Side-chain replacements in a minibinder against a Sphingobium MazG-domain protein

The target was the NTP pyrophosphohydrolase MazG putative catalytic core domain-containing protein from Sphingobium.

Target sequence: MTASIFERLAGIRQFLGEEILPCVPGDKRGDLRAALKMLEDMAKEIDRLPGLLELEIAEMLHLCDAAVAALGWDGVDQDDLQSLKEFALEFDKPGKRLSELLALHTGICVLVSNLAIQLTAKVAIEPEDQKCLSGPRVVLAKSYRLLRRQAEARTSWQSVFPGGRLYPASGTPIKTIGDG

Starting binder sequence: GTIEDLAEALEAAVDELEDALDSDPESKAKILFRMKNILFQARPVTSAYAGSEPNYPDDFPKDKSPEIKKAGKLYKKMRKLYNKIIDKAEDAL

Folding the sequences together gives this model.
């Protein structure tokens, strides 16, 4: 039975914090403490990130579909339409590695940016219409609400360190940050 | 080192976001989606700066390097600017 990646990371953090940190001089000690905190936060991020990326990718693909519908087929850059098709097919494949989810997420962020720019340009040339709620305006409003929600979800993502931490520790004050 | 590089990247991102506050709507849309990943990926570093912790009575180091303190302050500023740009972009619709 092998230790999980999380148990191995915790062991490395414990060794560095208990054995090495007391021996490190001055300003390097603060840097090592920050590095240990980053290792802890990265372990939590690795644990949660695949699900978060899949959720955000799905949300952004849905937004892209709405953007294409609002712009119309002839109103969307052909390269962006092709990218949307390819990203949707890639997203449907099972068994993606984290690196593949990260790459897909990054590519879809670029695609959403391109579509948002195209929507913004269309809004800029639309007459002051009767309803003021054109398709492109509705999709842009959705895109800004999505950005806010995704940012808030990640802001509220806090590790519960006291008592609920991955490393309650053997009682060791490896310490973790309560609001970080 | 790597911590200095992060602080420099965050400073550049803050400068871009400050420039975007009064930019046109296309520039706002572009910057918001471009900065999304930087904002989310920098969070683990800035949590090291989160201030005092209830269950960490003297644990959080006050001897952090200037670069780590700078990165934490820049991340908080970046978050505020990002949300403000979203507000401005929504108000313009």
């Amino acid at each position: 039975m092998t230790a999980s990646i999380f148990e191995r990371l915790a062991g490395i953090r414990q060794f560095l914090g208990e054995e090495i940190l007391p021996c490190v001089p001055g300003d390097k000690r603060g840097d090592l403490r920050a590095a240990l905190k980053m290792l802890e936060d990265m372990a939590k991020e690795i644990d949660r990130l695949p699900g978060l990326l899949e959720l955000e990718i799905a949300e952004m693909l849905h937004l892209c579909d709405a953007a294409v519908a609002a712009l119309g087929w002839d109103g969307v850059d052909q390269d962006d339409l092709q990218s949307l098709k390819e990203f949707a097919l890639e997203f449907d494949k099972p068994g993606k590695r984290l690196s593949e989810l990260l790459a897909l997420h990054t590519g879809i962020c670029v695609l959403v940016s391109n579509l948002a720019i195209q929507l913004t340009a269309k809004v800029a040339i639309e007459p002051e219409d009767q309803k003021c709620l054109s398709g492109p305006r509705v999709v842009l409003a959705k895109s800004y609400r999505l950005l806010r929600r995704q940012a808030e979800a990640r802001t509220s993502w806090q590790s519960v360190f006291p008592g609920g931490r991955l490393y309650p520790a053997s009682g060791t004050p490896i310490k973790t940050i309560g609001d970080g | 080192g790597t911590i200095e590089d992060l602080a420099e990247a965050l400073e550049a991102a803050v400068d871009e976001l400050e420039d975007a506050l009064d930019s046109d709507p296309e520039s706002k849309a572009k910057i918001l989606f471009r900065m999304k990943n930087i904002l989310f990926q920098a969070r683990p570093v800035t949590s090291a700066y989160a201030g005092s912790e209830p269950n960490y009575p003297d644990d959080f180091p006050k001897d952090k390097s200037p670069e780590i303190k700078k990165a934490g302050k820049l991340y908080k500023k970046m978050r505020k600017l990002y949300n403000k740009i979203i507000d401005k972009a929504e108000d313009a619709l």

All structures and binding effects described here were predicted by a model, and experiments might show otherwise.

The first candidate carried Arg43→Asn/Glu90→Gln, and computed binding stayed level with the starting design. In the binder's second helix, Arg43 had hydrogen-bonded to the backbone of target Arg154, whereas asparagine only grazed target Glu45. In the third helix, Gln90 still lay against target Tyr144 and traded a salt bridge to target Arg148 for a hydrogen bond. Neither charge seemed essential, and the start remained the running best.

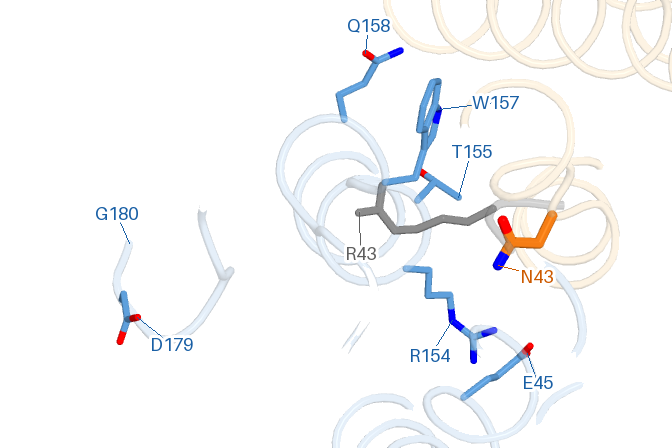
Arg43→Asn near target Glu45 and Arg154, with the old side chain in gray, the new one in orange and target residues in blue. Only one of the repeated predictions is pictured each time, with dashes for its possible hydrogen bonds; the discussion ignores those that don't recur across predictions.

Phe33→Ile/Ala48→Arg, both in the second helix, was expected to hurt. Isoleucine kept the ring's contacts with target Val112, Ser113 and Leu147 and added Cys109. Ala48 had nestled against target Ala34 and Lys37, but arginine found no lasting partner, and the binder shifted. A long, charged side chain may not have fitted there, though the two replacements were not separated. Neither was kept.

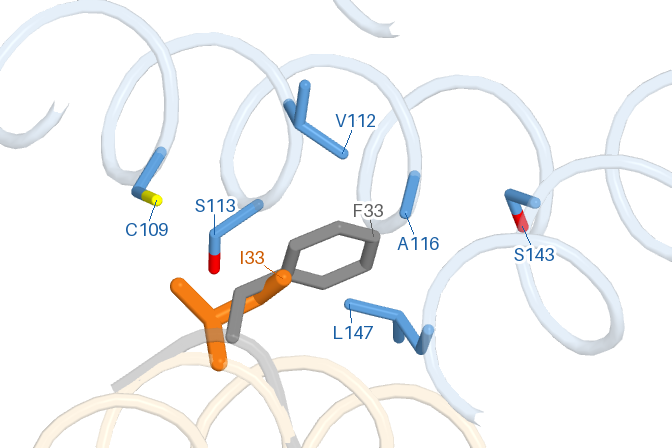
Phe33→Ile among target Cys109, Val112, Ser113 and Leu147.

With Glu26→Pro/Glu53→Lys, computed binding went down sharply, and the pair was dropped. Binder Glu26 had rested on target Ile117 and Thr120, while Glu53 had no regular partner. The candidate could not be placed reliably on the target, so there were no new contacts to read. Proline lacks a backbone amide hydrogen and might have disturbed the second helix, but the charge reversal could also have contributed.

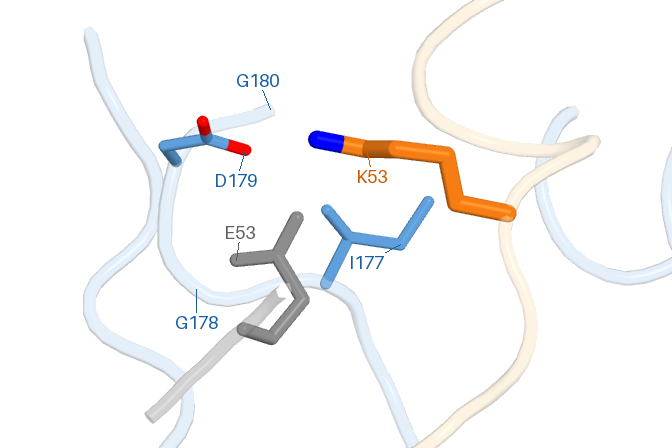
Glu53→Lys laid onto the earlier design's pose, near target Ile177 through Gly180.

Ser52→Ala/Ser65→Ala sent computed binding far up, and this candidate became the running best. In the second helix, Ser52 had made no consistent contact, and alanine just brushed target Arg33 and Ala34. In the third, Ala65 gave up the serine's hydrogen bond to target Asp31. The binder settled differently: its Tyr49 now bonded to that aspartate and its Asp59 met target Arg29, while several polar contacts disappeared, including the salt bridge from binder Lys36 to target Glu56. The alanines touched so little that the gain probably came through this repositioning, with neither alone entitled to the credit.

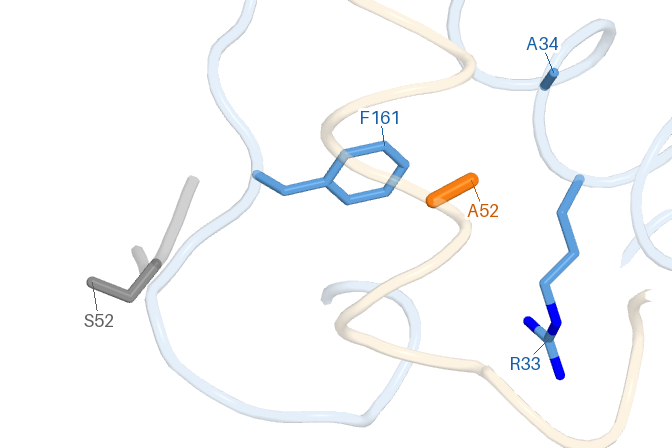
Ser52→Ala near target Arg33, Ala34 and Phe161, with the old binder laid onto the new pose.

On that new background, Ala48→Lys/Ala52→Ser drove computed binding steeply down and was discarded. Ala48 had fitted against target Ala34, Lys37 and Met38; lysine retained only a glancing contact with the first. The restored serine skimmed target Phe161 in place of Arg33 and Ala34. The binder moved, and its Tyr49 let go of target Asp31. Crowding at position 48 was again plausible, as was the cost of undoing one of the preceding replacements.

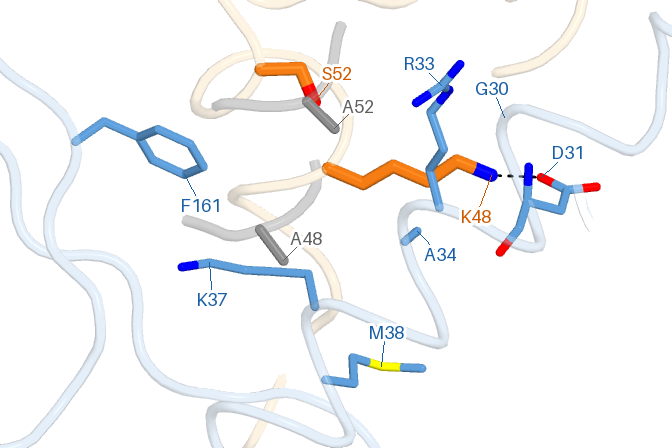
Ala48→Lys/Ala52→Ser beside target Ala34, Lys37, Met38 and Phe161.

Tyr56→His/Glu90→Gln made no appreciable difference to computed binding, so the running best stood. Tyr56, in a binder loop, had touched target Arg33 and Leu166; histidine held only the arginine but added a hydrogen bond to it. Gln90 stayed on target Tyr144 without the salt bridge to Arg148, which again looked dispensable.

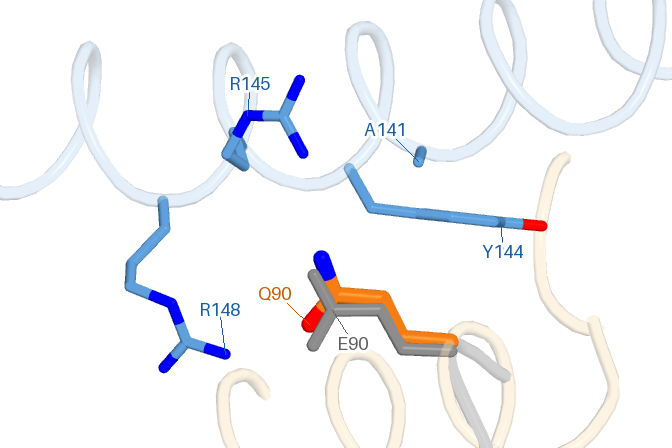
Glu90→Gln beside target Tyr144 and Arg148.

At the binder's C-terminal end, Ala89→Gly/Leu93→Arg was expected to hurt and was not carried forward. Leu93 had covered target Arg137, Leu140, Ala141 and Tyr144, whereas arginine kept only the contacts with Arg137. Glycine also lost most of the alanine's contact with target Tyr144. Both replacements stripped nonpolar cover from a largely hydrophobic patch, a likely reason for the decline, and glycine may also have loosened the third helix.

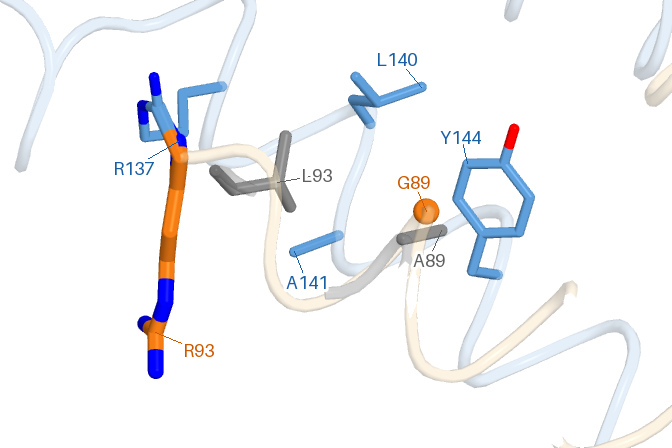
Ala89→Gly/Leu93→Arg with target Arg137, Leu140, Ala141 and Tyr144.

After Phe60→Ala/Asn83→Phe, computed binding was about the same. Trimming the loop phenylalanine removed its contact with target Gly30. In the third helix, where Asn83 had scarcely reached target Arg148, the new ring lay across Arg148, Ala151 and Glu152. The binder shifted, gaining contact with target Thr155 while its loop lost packing on target Arg29 and Arg33. Gains and losses may have cancelled, and the running best was unchanged.

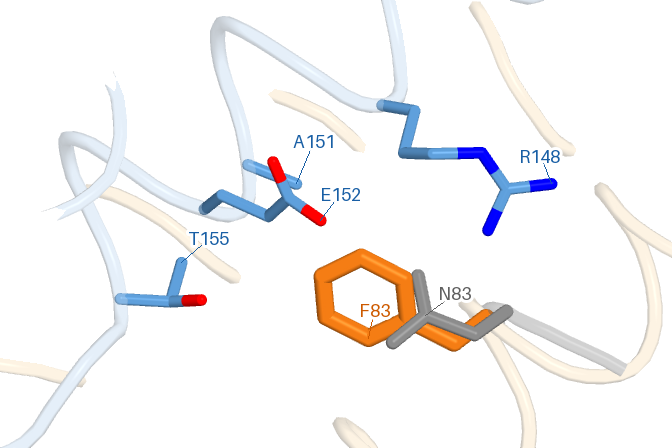
Asn83→Phe near target Arg148, Ala151, Glu152 and Thr155.

Glu26→Asp/Phe33→Trp was expected neither to help nor to hurt. The shorter aspartate loosened the contact with target Ile117. Tryptophan kept the phenylalanine's partners and also reached target Met60, Leu63 and Leu146. This hydrophobic site apparently had room for a larger ring, but the pair brought no net benefit and was set aside.

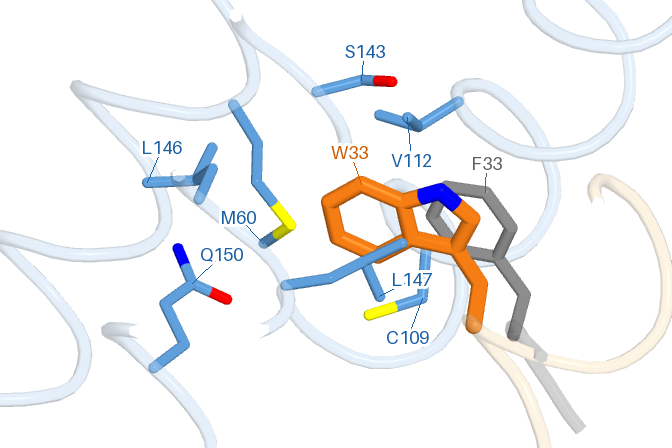
Phe33→Trp among target Met60, Val112, Leu146 and Leu147.

Next came Ala29→Val/Phe40→Lys in the second helix, and computed binding went up, making this the running best. Ala29 had only lightly touched the target, whereas valine sat against its Ala116, Ile117 and Tyr144. Phe40 had leaned on target Gln150, Ala151 and Arg154; lysine instead formed a salt bridge with target Glu56, the acid that binder Lys36 had earlier released. Filling a nonpolar gap and pairing a charge were both reasonable explanations, but their shares could not be told apart.

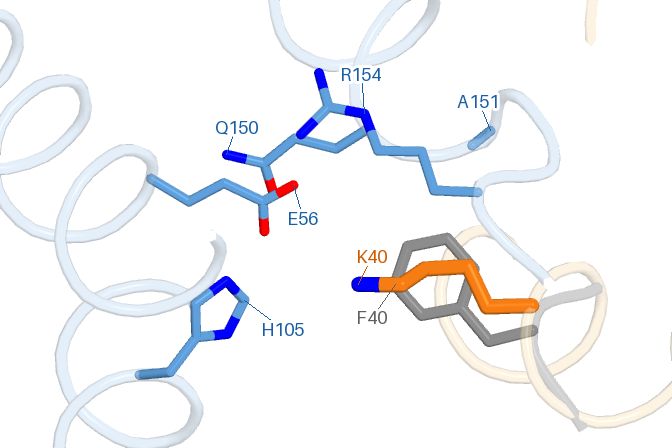
Phe40→Lys with target Glu56, Gln150, Ala151 and Arg154.

Adding Tyr56→His/Arg79→Val left computed binding essentially unchanged, and neither was retained. Histidine again preserved the tyrosine's contact with target Arg33 and added a hydrogen bond. In the third helix, valine lost the arginine's salt bridge to target Glu152 and found nothing in its place, suggesting that this bridge contributed little.

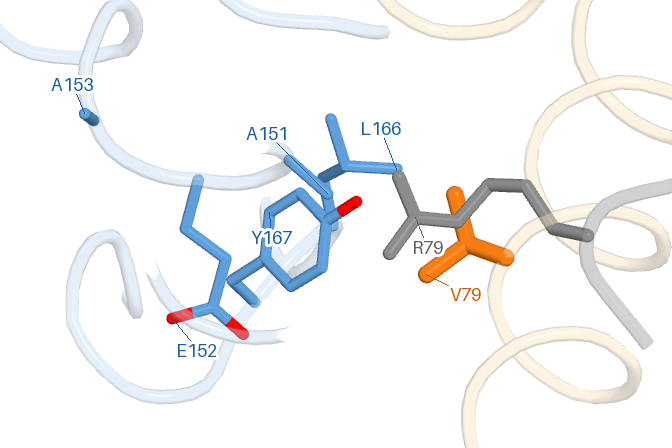
Arg79→Val near target Ala151 and Glu152.

For Phe60→Tyr/Ala89→Leu, computed binding held steady, as did the running best. Tyrosine stayed against target Gly30 and gained a hydrogen bond to its backbone, while leucine rested on target Tyr144 as alanine had. Elsewhere, binder Ala48 lost touch with target Met38. The new bond may have offered little over the bonds those groups could make with water.

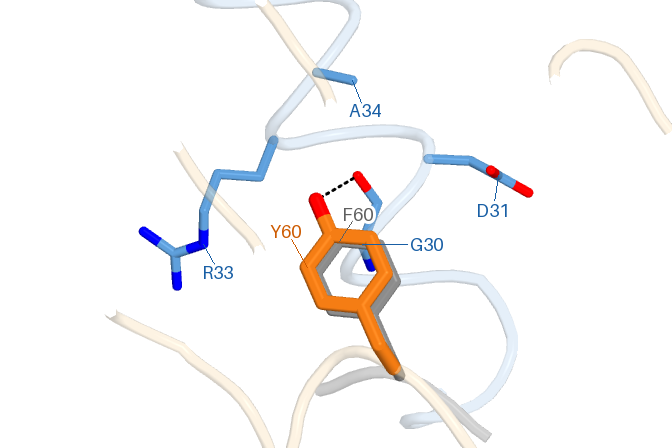
Phe60→Tyr beside target Gly30, Asp31, Arg33 and Ala34.

Ile86→Glu/Glu90→Ile, both in the third helix, was expected to hurt badly and was rejected. Ile86 had fitted among target Tyr144, Leu147 and Arg148; glutamate exchanged all that packing for a salt bridge to the arginine. Ile90 remained on target Tyr144 but lost the glutamate's bridge. The binder shifted, and its Leu32 came off target Leu147. Since removing the charge at position 90 had been tolerated before, the likelier cause was putting a carboxylate in the nonpolar site at position 86.

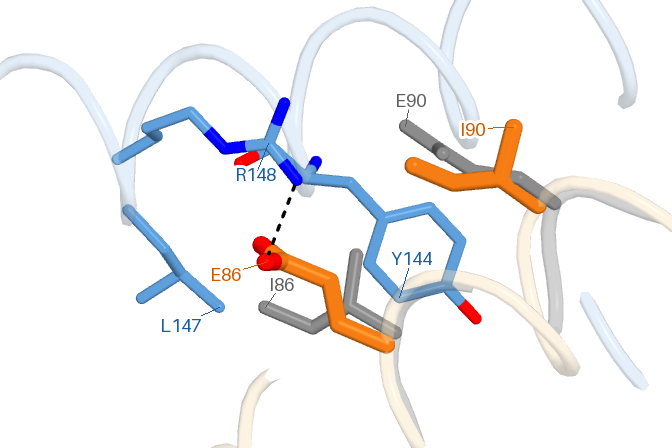
Ile86→Glu/Glu90→Ile with target Tyr144, Leu147 and Arg148.

With Leu32→Gln/Tyr82→Asp, computed binding went down a long way, and the running best stayed. Leu32 in the second helix and Tyr82 in the third had both pressed on target Leu147, the tyrosine also bonding to its backbone and touching target Ala151. Glutamine hardly reached the leucine, aspartate made no stable contact, and the binder moved. Polar replacements seemed poorly suited to this hydrophobic cluster, although either could have dominated the loss.

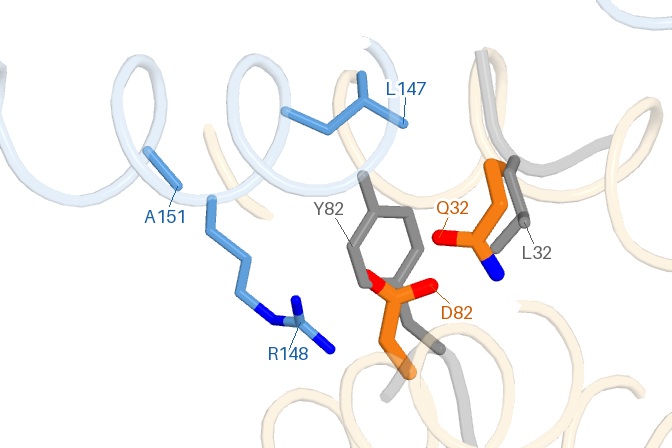
Leu32→Gln/Tyr82→Asp near target Leu147, Arg148 and Ala151.

Tyr49→Lys/Ile86→Met brought computed binding down and was not kept. Methionine preserved the isoleucine's partners. Lysine, in the second helix, lost the tyrosine's hydrogen bond to target Asp31 and its packing on Asp31 and Ala34. As the binder shifted, its Ala48 also left target Ala34, Lys37 and Met38. The contacts pointed toward the missing tyrosine, without excluding a cost from the more flexible methionine.

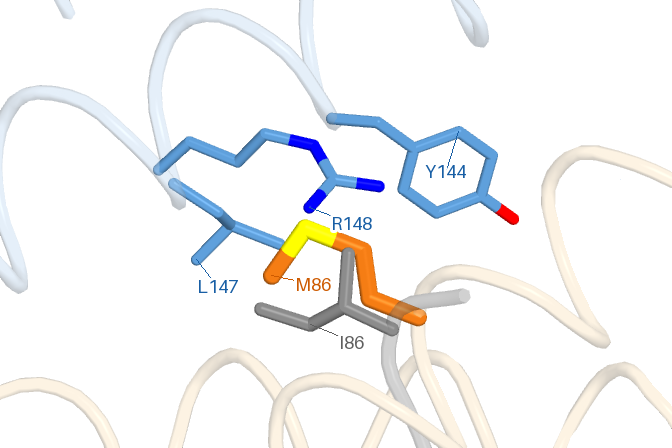
Ile86→Met among target Tyr144, Leu147 and Arg148.

Phe33→Tyr/Tyr56→His had no clear effect on computed binding and was not adopted. Despite a shift of the binder, tyrosine met target Val112, Ser113 and Leu147 as phenylalanine had, and histidine once more added a hydrogen bond while staying on target Arg33. Both positions appeared to accept more than one kind of ring.

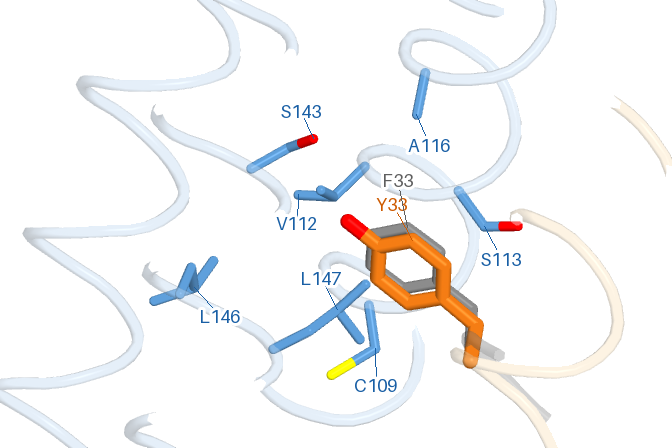
Phe33→Tyr among target Val112, Ser113 and Leu147.

The best design overall carried Ala29→Val/Phe40→Lys/Ser52→Ala/Ser65→Ala. Its computed binding was far above that of the start, and its interface was predicted with confidence.

Final binder sequence: GTIEDLAEALEAAVDELEDALDSDPESKVKILFRMKNILKQARPVTSAYAGAEPNYPDDFPKDKAPEIKKAGKLYKKMRKLYNKIIDKAEDAL

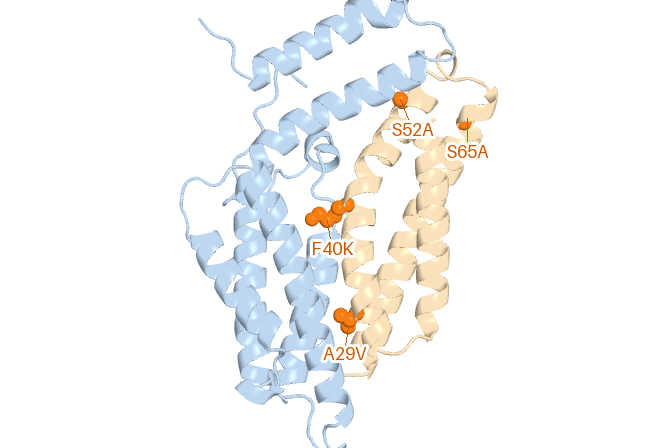
The whole final complex, with the target in pale blue, the binder in pale orange and the side chains that differ from the start as orange spheres.

The predictions favored nonpolar cover over the target helix bearing Leu140, Tyr144 and Leu147, supplied by binder Leu32, Tyr82, Ile86 and Leu93. Alongside these, binder position 33 accepted phenylalanine, tyrosine or tryptophan, and position 89 alanine or leucine. They also favored, as a pair, a small branched side chain at binder position 29 and a lysine at 40 within reach of target Glu56. Against target Asp31 to Met38, the preferred binder had a small Ala48 and a hydrogen-bonding Tyr49, together with alanines at 52 and 65.

Because replacements came in pairs, the things to avoid remained inferences: long, positively charged side chains at binder position 48, loss of the tyrosine at 49, polar or charged residues at 32, 82, 86 and 93, and proline or glycine within the contacting helices. The salt bridges from binder positions 79 and 90 looked optional, and extra hydrogen bonds from the loop brought no evident gain in predicted binding.